Mutating a minibinder against a GGDEF domain

The target is a GGDEF domain-containing protein from Ruminococcus sp. 5_1_39BFAA, possibly just one domain of it. The site spans several of its strands and the neighboring helices and loops. The 71-residue binder meets it mainly through its first helix, its loops and a C-terminal strand.

Target sequence: MILDINNLKQINDRYGHRSGDRLIITAAEYIKKSFGQQGKCYRIGGDEFLVICRSCSEEQTANAVAALQEQIKNETGEKGISLQIAAGYAVQRQEDTAESLFQRADNCMYENKEKMKRACR

Starting binder: SRRAAALAAIVAAARGEEPEGVAEFDPNDPKSLRVRGSKGERRRARRYFKYYAKQKLKPPERLTVVTLSLQ

Structure prediction before any mutation:
């Protein structure tokens, strides 16, 4: 596929950063579909999201994350869009603070991001 | 910051409250995906939740946190 750089620029110029906004909306749709009934879904940064779920097992969470990552990659890939989501999760432990719980999930996401970079060699 | 927003949401969930400075999104409402609040409002909320974020989370329900990033 030859992508005319002028067409990409023209779309961005006409709509500003609306192409980036559409990618964010697309990601939000998949996240909400995967987690919206069992968890609260937040946008915490420009390209980053958070889900908080009560009483979700580690196995349920792992399966939902894997399904989300596969679905978004396959379905957007079929449309010619290169969108992938790195993800990490942590289940609250007895001694957790909000800080330690978040940090464990975030570390897990970083490891997943690094794994995805290696797979894309 | 992403950390402040995340901690605010986690602390609010643990306390049965609505978080300040971050709100649940609805992909059918693009306005819900905007970053909320002024810097001052987020800064004040962040200071409050920093205190509670260092306190042990309350059982009996266990929270699961998922963090996601577009690549």
């Amino acid at each position: 596929m030859i992508l005319d750089i002028n067409n990409l620029k023209q779309i961005n110029d006409r709509y500003g950063h609306r192409s980036g906004d559409r990618l964010i909306i697309t990601a939000a749709e998949y996240i909400k579909k995967s987690f919206g009934q069992q968890g609260k879904c937040y946008r915490i940064g420009g390209d980053e999201f958070l889900v908080i779920c009560r009483s979700c097992s580690e196995e349920q969470t792992a399966n939902a994350v894997a399904a989300l990552q596969e679905q978004i990659k396959n379905e957007t890939g079929e449309k010619g869009i290169s969108l992938q989501i790195a993800a990490g999760y942590a289940v609250q432990r007895q001694e957790d603070t909000a800080e330690s719980l978040f940090q464990r999930a975030d570390n897990c996401m970083y490891e997943n991001k690094e794994k995805m970079k290696r797979a894309c060699r | 910051s992403r950390r402040a927003a995340a901690l605010a949401a986690i602390v609010a969930a643990a306390r049965g409250e609505e978080p300040e400075g971050v709100a649940e999104f609805d992909p059918n409402d693009p306005k819900s995906l905007r970053v909320r609040g002024s810097k001052g409002e987020r800064r004040r909320a962040r200071r409050y939740f920093k205190y509670y974020a260092k306190q042990k989370l309350k059982p009996p329900e266990r929270l699961t946190v998922v963090t996601l990033s577009l690549q």

Every structure and binding outcome here comes from computation, without any measurement. Mutations are always in the binder, and each design is compared with its parent, the best design so far. Mutations carry forward only where stated.

1. What do p.Ala23Arg, p.Val35Pro and p.Val66Ile do together? Binder Ala23 grazes the target, Val35 makes no lasting contact, and Val66 rests on target Val51 and Tyr89. Result: Predicted binding is improved, and all three mutations carry forward. Ile66 additionally reaches target Phe35, Thr61 and Val65. Fuller hydrophobic packing is a plausible cause, although no mutation is tested alone.

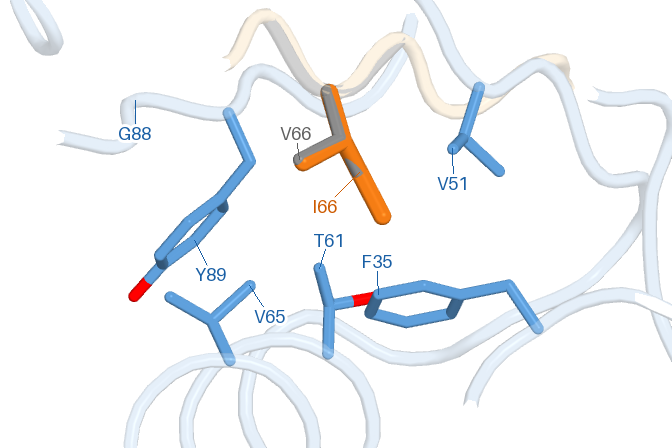
Mutation p.Val66Ile (old side chain gray, new orange) among target Phe35, Val51, Thr61, Val65 and Tyr89 (blue). Only one of the repeated predictions is pictured each time, with dashes for its possible hydrogen bonds; the text counts only contacts that most of the models share.

2. What follows from p.Ala53Ser, p.Thr64Trp and p.Val65Ile? Binder Ala53 makes backbone hydrogen bonds with target Ala98 and Glu99, Thr64 touches target Cys53 and Thr61, and Val65 meets target Leu50, Leu101 and Ala105. Result: Predicted binding is reduced. Trp64 and Ile65 reach more of the target, but the binder's first helix loses contacts with target Leu50, Ile52 and Phe102. Ile65 touches those same residues and may crowd the helix.

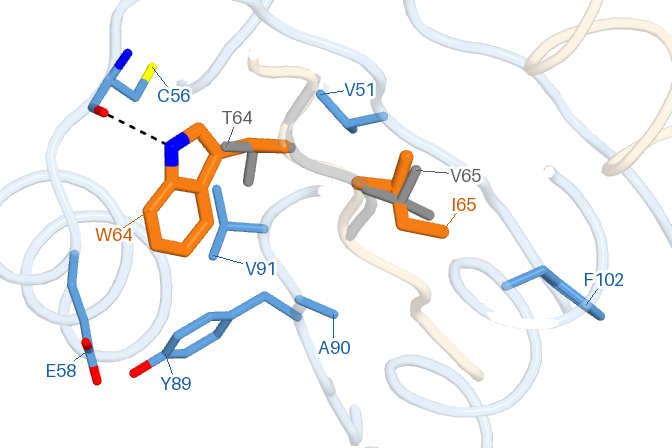
Mutations p.Thr64Trp and p.Val65Ile with target Cys56, Glu58, Tyr89, Val91 and Phe102.

3. How does p.Arg62Leu fare? Binder Arg62, in a loop, bonds through its backbone to target Ser55. Result: Predicted binding is essentially unchanged. Leu62 keeps that bond and touches target Gln92, while the salt bridge from binder Glu61 to target Arg54 disappears. The arginine side chain seems dispensable.

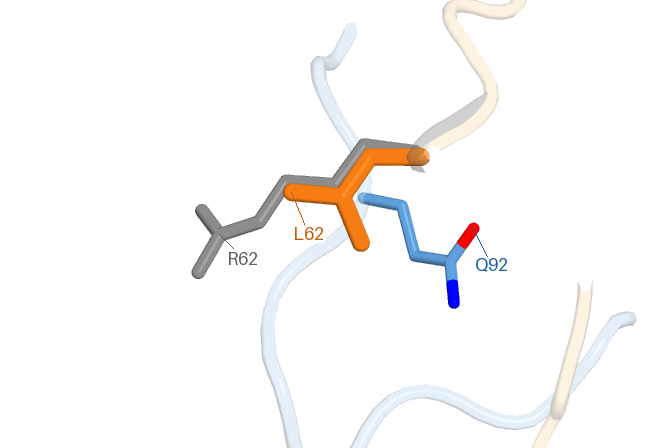
Mutation p.Arg62Leu beside target Gln92.

4. What about p.Arg2Lys, p.Ala9Phe and p.Gln71Phe? Binder Arg2 forms salt bridges with target Glu48 and Asp106, Ala9 touches target Tyr42, and the terminal Gln71 lies along target Gln84 to Ala86. Result: The combination reduces predicted binding. Lys2 keeps both bridges and Phe71 keeps its neighbors. Phe9 spreads onto target Ile44 and Leu50, possibly displacing binder Ala5, Pro19 and Val22, which all lose contacts.

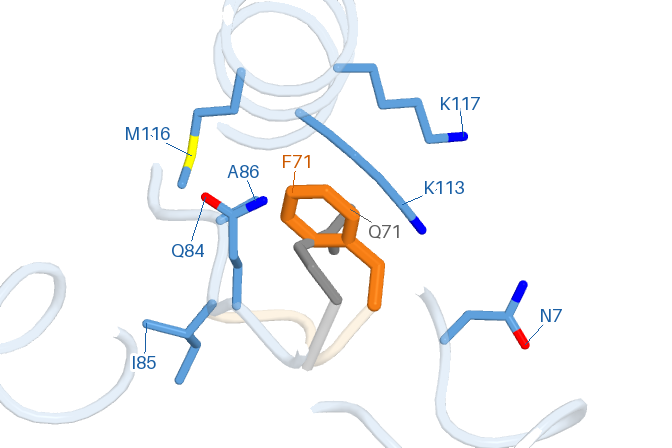
Mutation p.Gln71Phe with target Gln84, Ile85, Lys113, Met116 and Lys117.

5. What does p.Ile10Phe do? Binder Ile10, in the first helix, sits against target Ile52, Ala98 and Phe102. Result: Predicted binding is greatly reduced. Phe10 trades target Phe102 for Leu101, and binder Ala5 and Ala6 lose contacts. The ring is probably too bulky for the helix to seat closely.

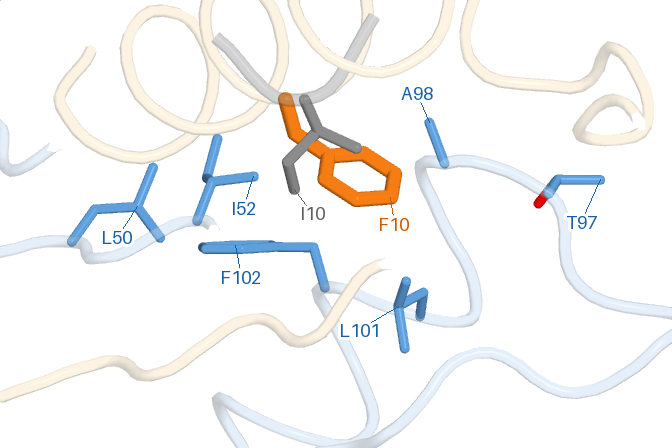
Mutation p.Ile10Phe among target Ile52, Ala98, Leu101 and Phe102.

6. What happens with p.Glu24Lys? Binder Glu24, in a loop, forms a salt bridge with target Lys32 and touches target Lys40 and Tyr42. Result: The charge reversal reduces predicted binding. Lys24 keeps the packing but loses the bridge, and the two target lysines likely repel it.

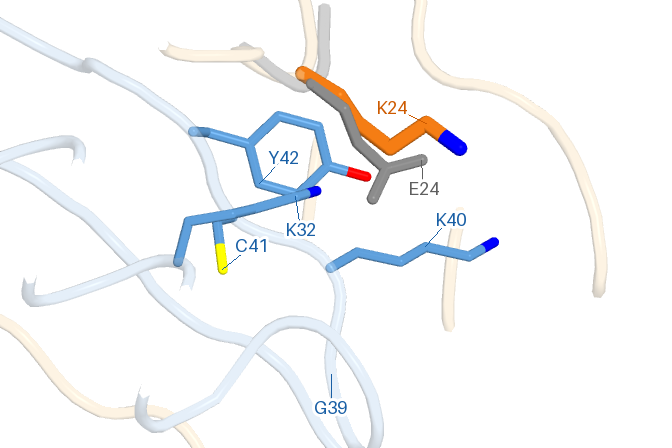
Mutation p.Glu24Lys near target Lys32, Lys40 and Tyr42.

7. How do p.Phe25Met, p.Arg62Pro and p.Thr64Val fare? Binder Phe25 nestles among target Ala28, Ile31, Tyr42 and Phe49, while Arg62 and Thr64 hydrogen-bond to the target backbone at Ser55 and Cys56. Result: Predicted binding stays about level. Met25 retains most of the ring's contacts, both of those hydrogen bonds go, and Val64 reaches target Val91. New nonpolar packing may offset the losses.

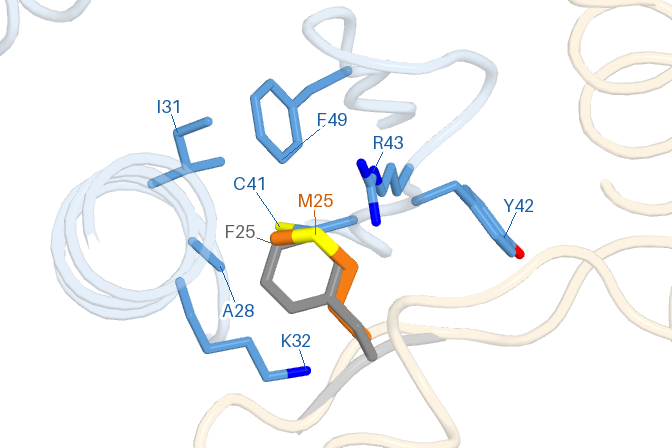
Mutation p.Phe25Met among target Ala28, Ile31, Cys41, Tyr42 and Phe49.

8. What comes of p.Arg23Glu, p.Ile66Val and p.Ser69Phe? Binder Arg23 only brushes the target, Ile66 contacts target Phe35 and Val51 among others, and Ser69 touches target Met109. Result: Predicted binding is reduced. Val66 loses most of that packing, and both it and Phe69 form backbone bonds with the target's N-terminal residues. This suggests altered strand pairing, though no single mutation can be blamed.

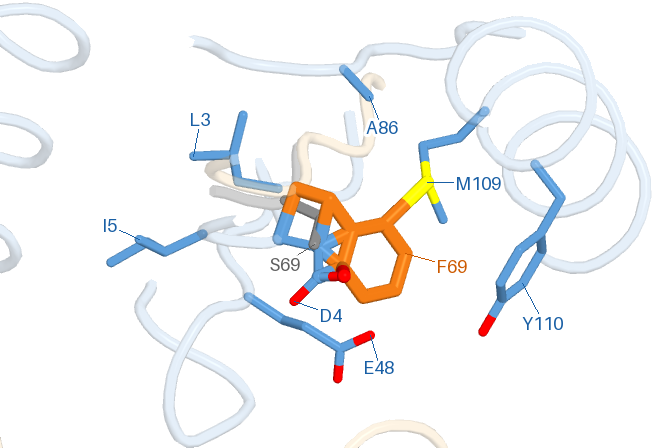
Mutation p.Ser69Phe with target Leu3, Asp4, Glu48, Ala86 and Met109.

9. What do p.Ala13Ser, p.Leu57Ala and p.Leu63His do? Binder Ala13 touches target Ile52, Leu57 lies against target Gln92 and Asp96 to Ala98, and Leu63 meets target Arg54. Result: Together they sharply reduce predicted binding. Ser13 keeps its contacts and His63 shifts to target Ile52, but Ala57 disengages and binder Ala53 loses its backbone bonds. Leu57 may anchor this loop, though it is not tested alone.

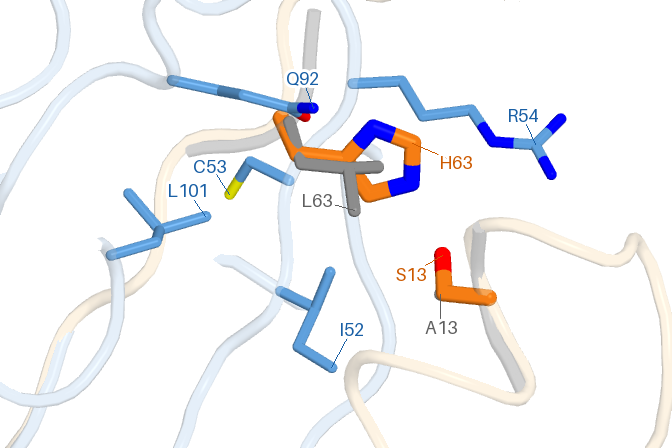
Mutations p.Leu63His and p.Ala13Ser with target Ile52, Arg54 and Gln92.

10. What is the effect of p.Pro59Ser? Binder Pro59 lies in a loop without persistent target contact. Result: Predicted binding is improved, and this design becomes the parent. Ser59 only skims target Arg54 and Gln92, and binder Glu61 loses its salt bridge, so the contacts do not explain the gain.

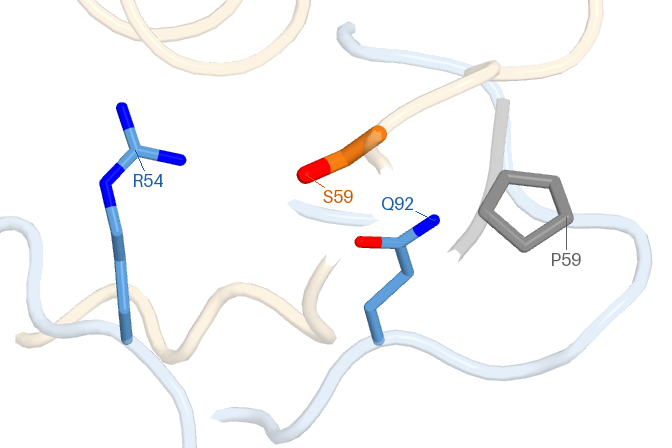
Mutation p.Pro59Ser near target Arg54 and Gln92.

11. What follows from p.Lys56Pro, p.Arg62Pro and p.Thr64Val? Binder Lys56 forms a salt bridge with target Glu95, while Arg62 and Thr64 bond to target Ser55 and Cys56. Result: Predicted binding is about unchanged. All three interactions vanish, the prolines make only glancing contact, and Val64 meets target Val91. These polar links appear to contribute little.

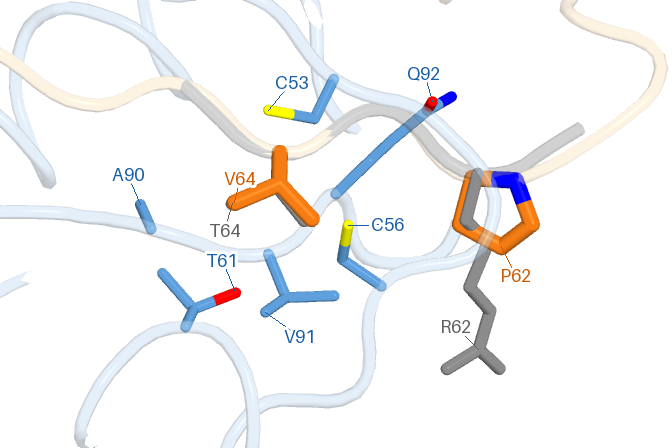
Mutations p.Thr64Val and p.Arg62Pro with target Cys53, Cys56, Thr61, Val91 and Gln92.

12. What does p.Lys56Pro do alone? Binder Lys56 touches target Gln94 as well as pairing with target Glu95. Result: Predicted binding holds steady. Pro56 merely grazes target Asp96 and Thr97, which suggests that the lost salt bridge is expendable.

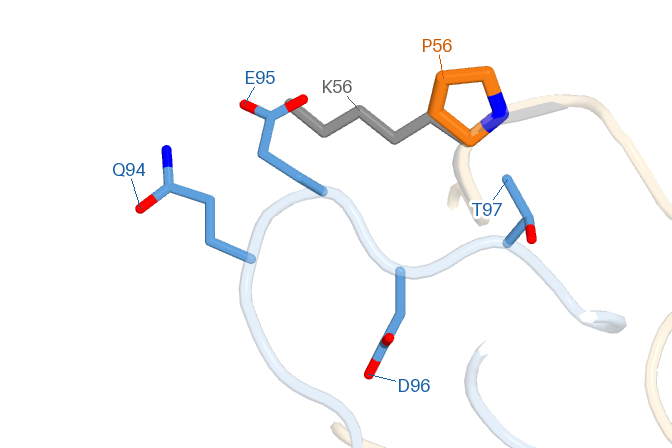
Mutation p.Lys56Pro beside target Gln94, Glu95, Asp96 and Thr97.

13. How do p.Leu7Arg, p.Glu61Arg and p.Val65Tyr fare? Binder Leu7 touches target Ala98 and Glu99, Glu61 touches target Arg54, and Val65 faces target Leu50, Leu101 and Ala105. Result: Predicted binding is greatly reduced. Arg7 pairs with target Glu99 and Tyr65 extends to target Ile52 and Phe102, but binder Arg2 loses its bridge to target Asp106. As in design 2, bulk at position 65 may disturb the first helix, though the new arginines could also contribute.

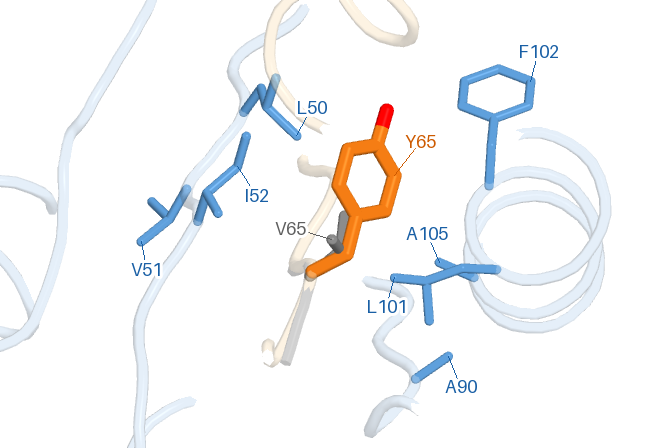
Mutation p.Val65Tyr among target Leu50, Ile52, Leu101, Phe102 and Ala105.

14. What about p.Lys56Pro, p.Thr64Val and p.Thr67Val? Binder Lys56 and Thr64 bond to target Glu95 and Cys56, while Thr67 touches target Phe102 and hydrogen-bonds to the backbone of target Ala105. Result: There is little change in predicted binding. Those bonds go, but Val67 keeps its strand pairing and adds packing on target Asp106 and Met109, perhaps compensating.

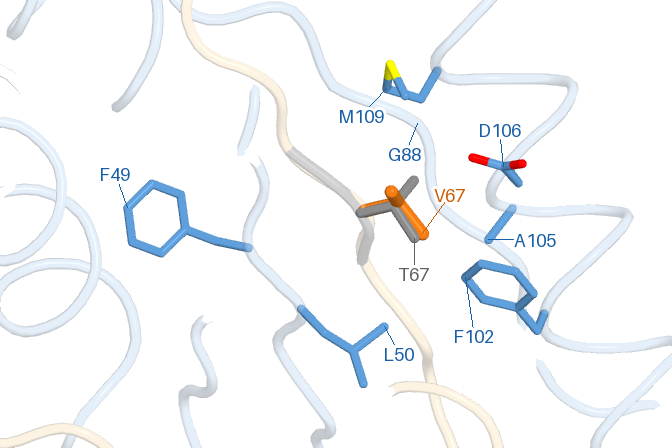
Mutation p.Thr67Val with target Gly88, Phe102, Ala105, Asp106 and Met109.

15. What does p.Thr64Val do alone? Binder Thr64 touches target Cys53 and Thr61, and its hydroxyl bonds to the backbone of target Cys56. Result: Predicted binding is essentially unchanged. Val64 keeps the backbone bond to target Cys53 and rests against target Cys56, Thr61 and Val91, so the hydroxyl seems optional.

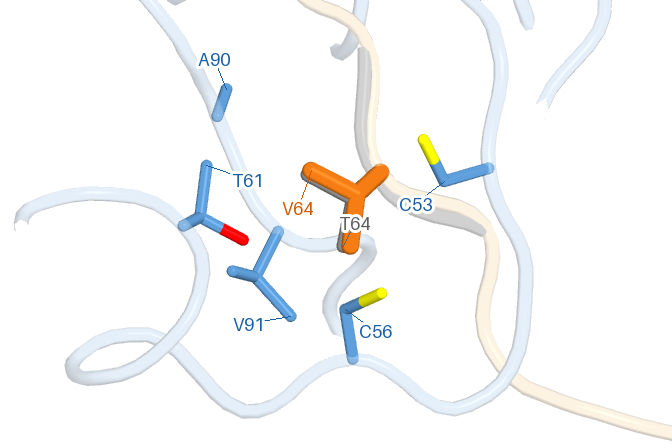
Mutation p.Thr64Val among target Cys53, Cys56, Thr61 and Val91.

16. And p.Thr64Ile? It replaces the same binder threonine beside target Cys53, Cys56 and Thr61. Result: Predicted binding again stays about level. Ile64 reaches target Tyr89 and Val91, while binder Arg62 loses its backbone bond. The position apparently accepts any of these beta-branched side chains.

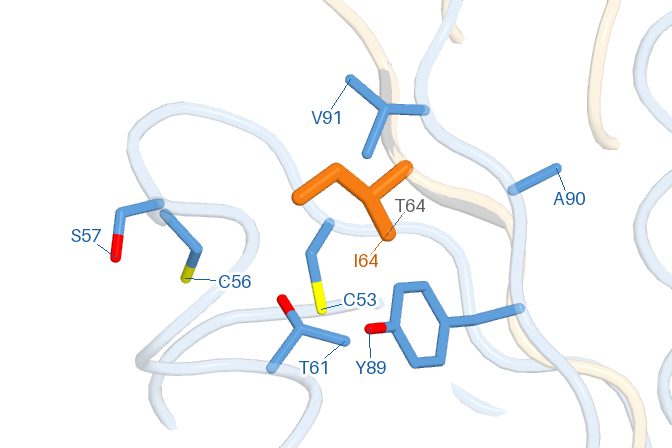
Mutation p.Thr64Ile among target Cys56, Thr61, Tyr89 and Val91.

17. What happens with p.Leu68Asp? Binder Leu68 points from the strand toward target Ile31, Phe49, Ile85 and Ala87. Result: Predicted binding is strongly reduced. Of that packing, Asp68 keeps only target Ile85, and the strand picks up backbone bonds with target Met1 to Asp4. The cost of burying a charge probably drives the rearrangement.

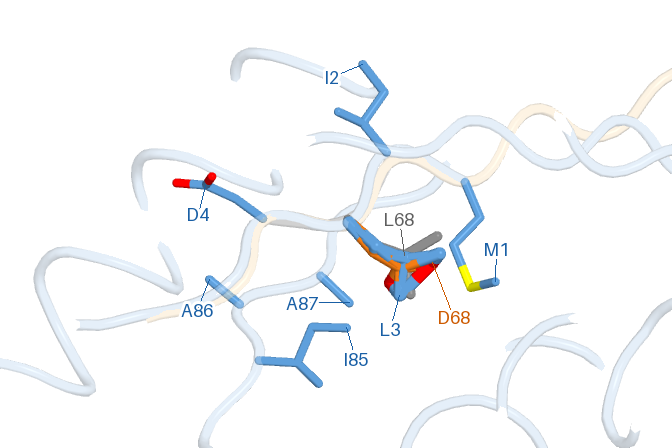
Mutation p.Leu68Asp with target Met1, Ile2, Leu3, Asp4 and Ile85.

18. How does p.Leu68Phe fare? It replaces the same binder leucine among those nonpolar target residues. Result: Predicted binding is about unchanged. Phe68 keeps the leucine's contacts and adds target Phe35, Val51 and Leu68. The pocket seems to have room for a ring without rewarding it.

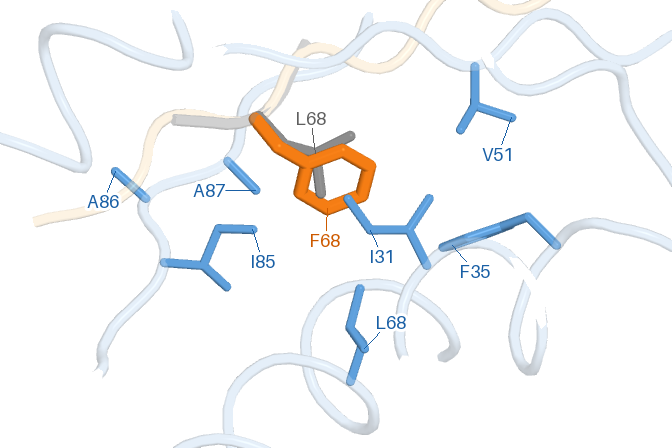
Mutation p.Leu68Phe among target Ile31, Phe35, Val51, Ile85 and Ala87.

19. What does p.Leu68Glu do? The parent's Leu68 again contacts target Ile31, Phe49, Ile85 and Ala87. Result: This mutation greatly reduces predicted binding. Glu68 loses packing on target Phe49 and Ala87 and, like aspartate, pairs with the target's N-terminal residues. Since both acids fare poorly, charge is a likelier cause than length.

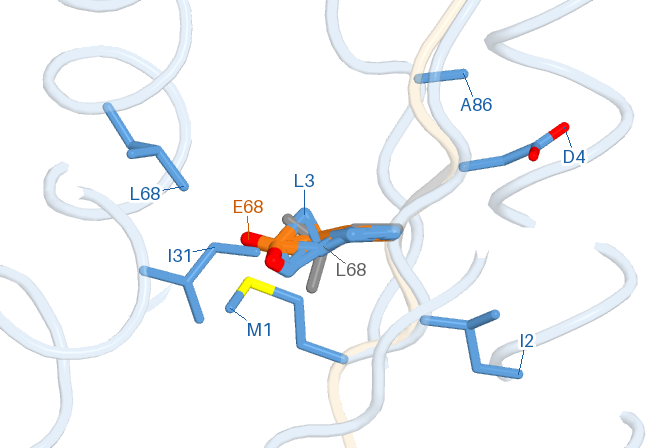
Mutation p.Leu68Glu with target Met1, Ile2, Leu3, Asp4 and Ile31.

Design 10 is the best overall, carrying p.Ala23Arg, p.Val35Pro, p.Pro59Ser and p.Val66Ile. Its predicted binding is greatly improved over the start, and its interface is modelled with confidence.

Final binder: SRRAAALAAIVAAARGEEPEGVREFDPNDPKSLRPRGSKGERRRARRYFKYYAKQKLKSPERLTVITLSLQ

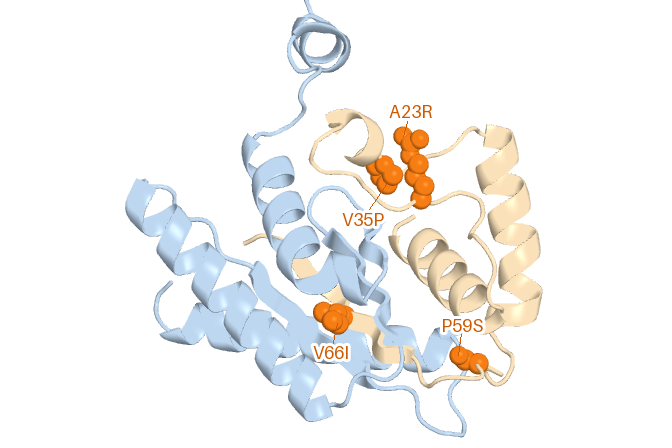
The final complex, with the target pale blue, the binder pale orange and side chains that differ from the start as orange spheres.

The predictions favor a binder strand, positions 63 to 70, that pairs with target backbone on both sides and buries nonpolar side chains. Binder position 68 suits leucine or phenylalanine, and position 64 accepts threonine, valine or isoleucine. Combined mutations point less firmly to isoleucine at 66, valine at 65 and a small residue at 69. The first helix does better with isoleucine than phenylalanine at 10, and probably with a small residue at 9.

In the binder's loops, the predictions favor glutamate at 24 facing target Lys32, serine over proline at 59, and probably leucine at 57 and a sizable hydrophobic residue at 25. Positions 56 and 62 are tolerant. The changes to avoid are an acid at 68, a positive charge at 24, and extra bulk where the first helix and the strand converge on target Leu50, Ile52 and Phe102.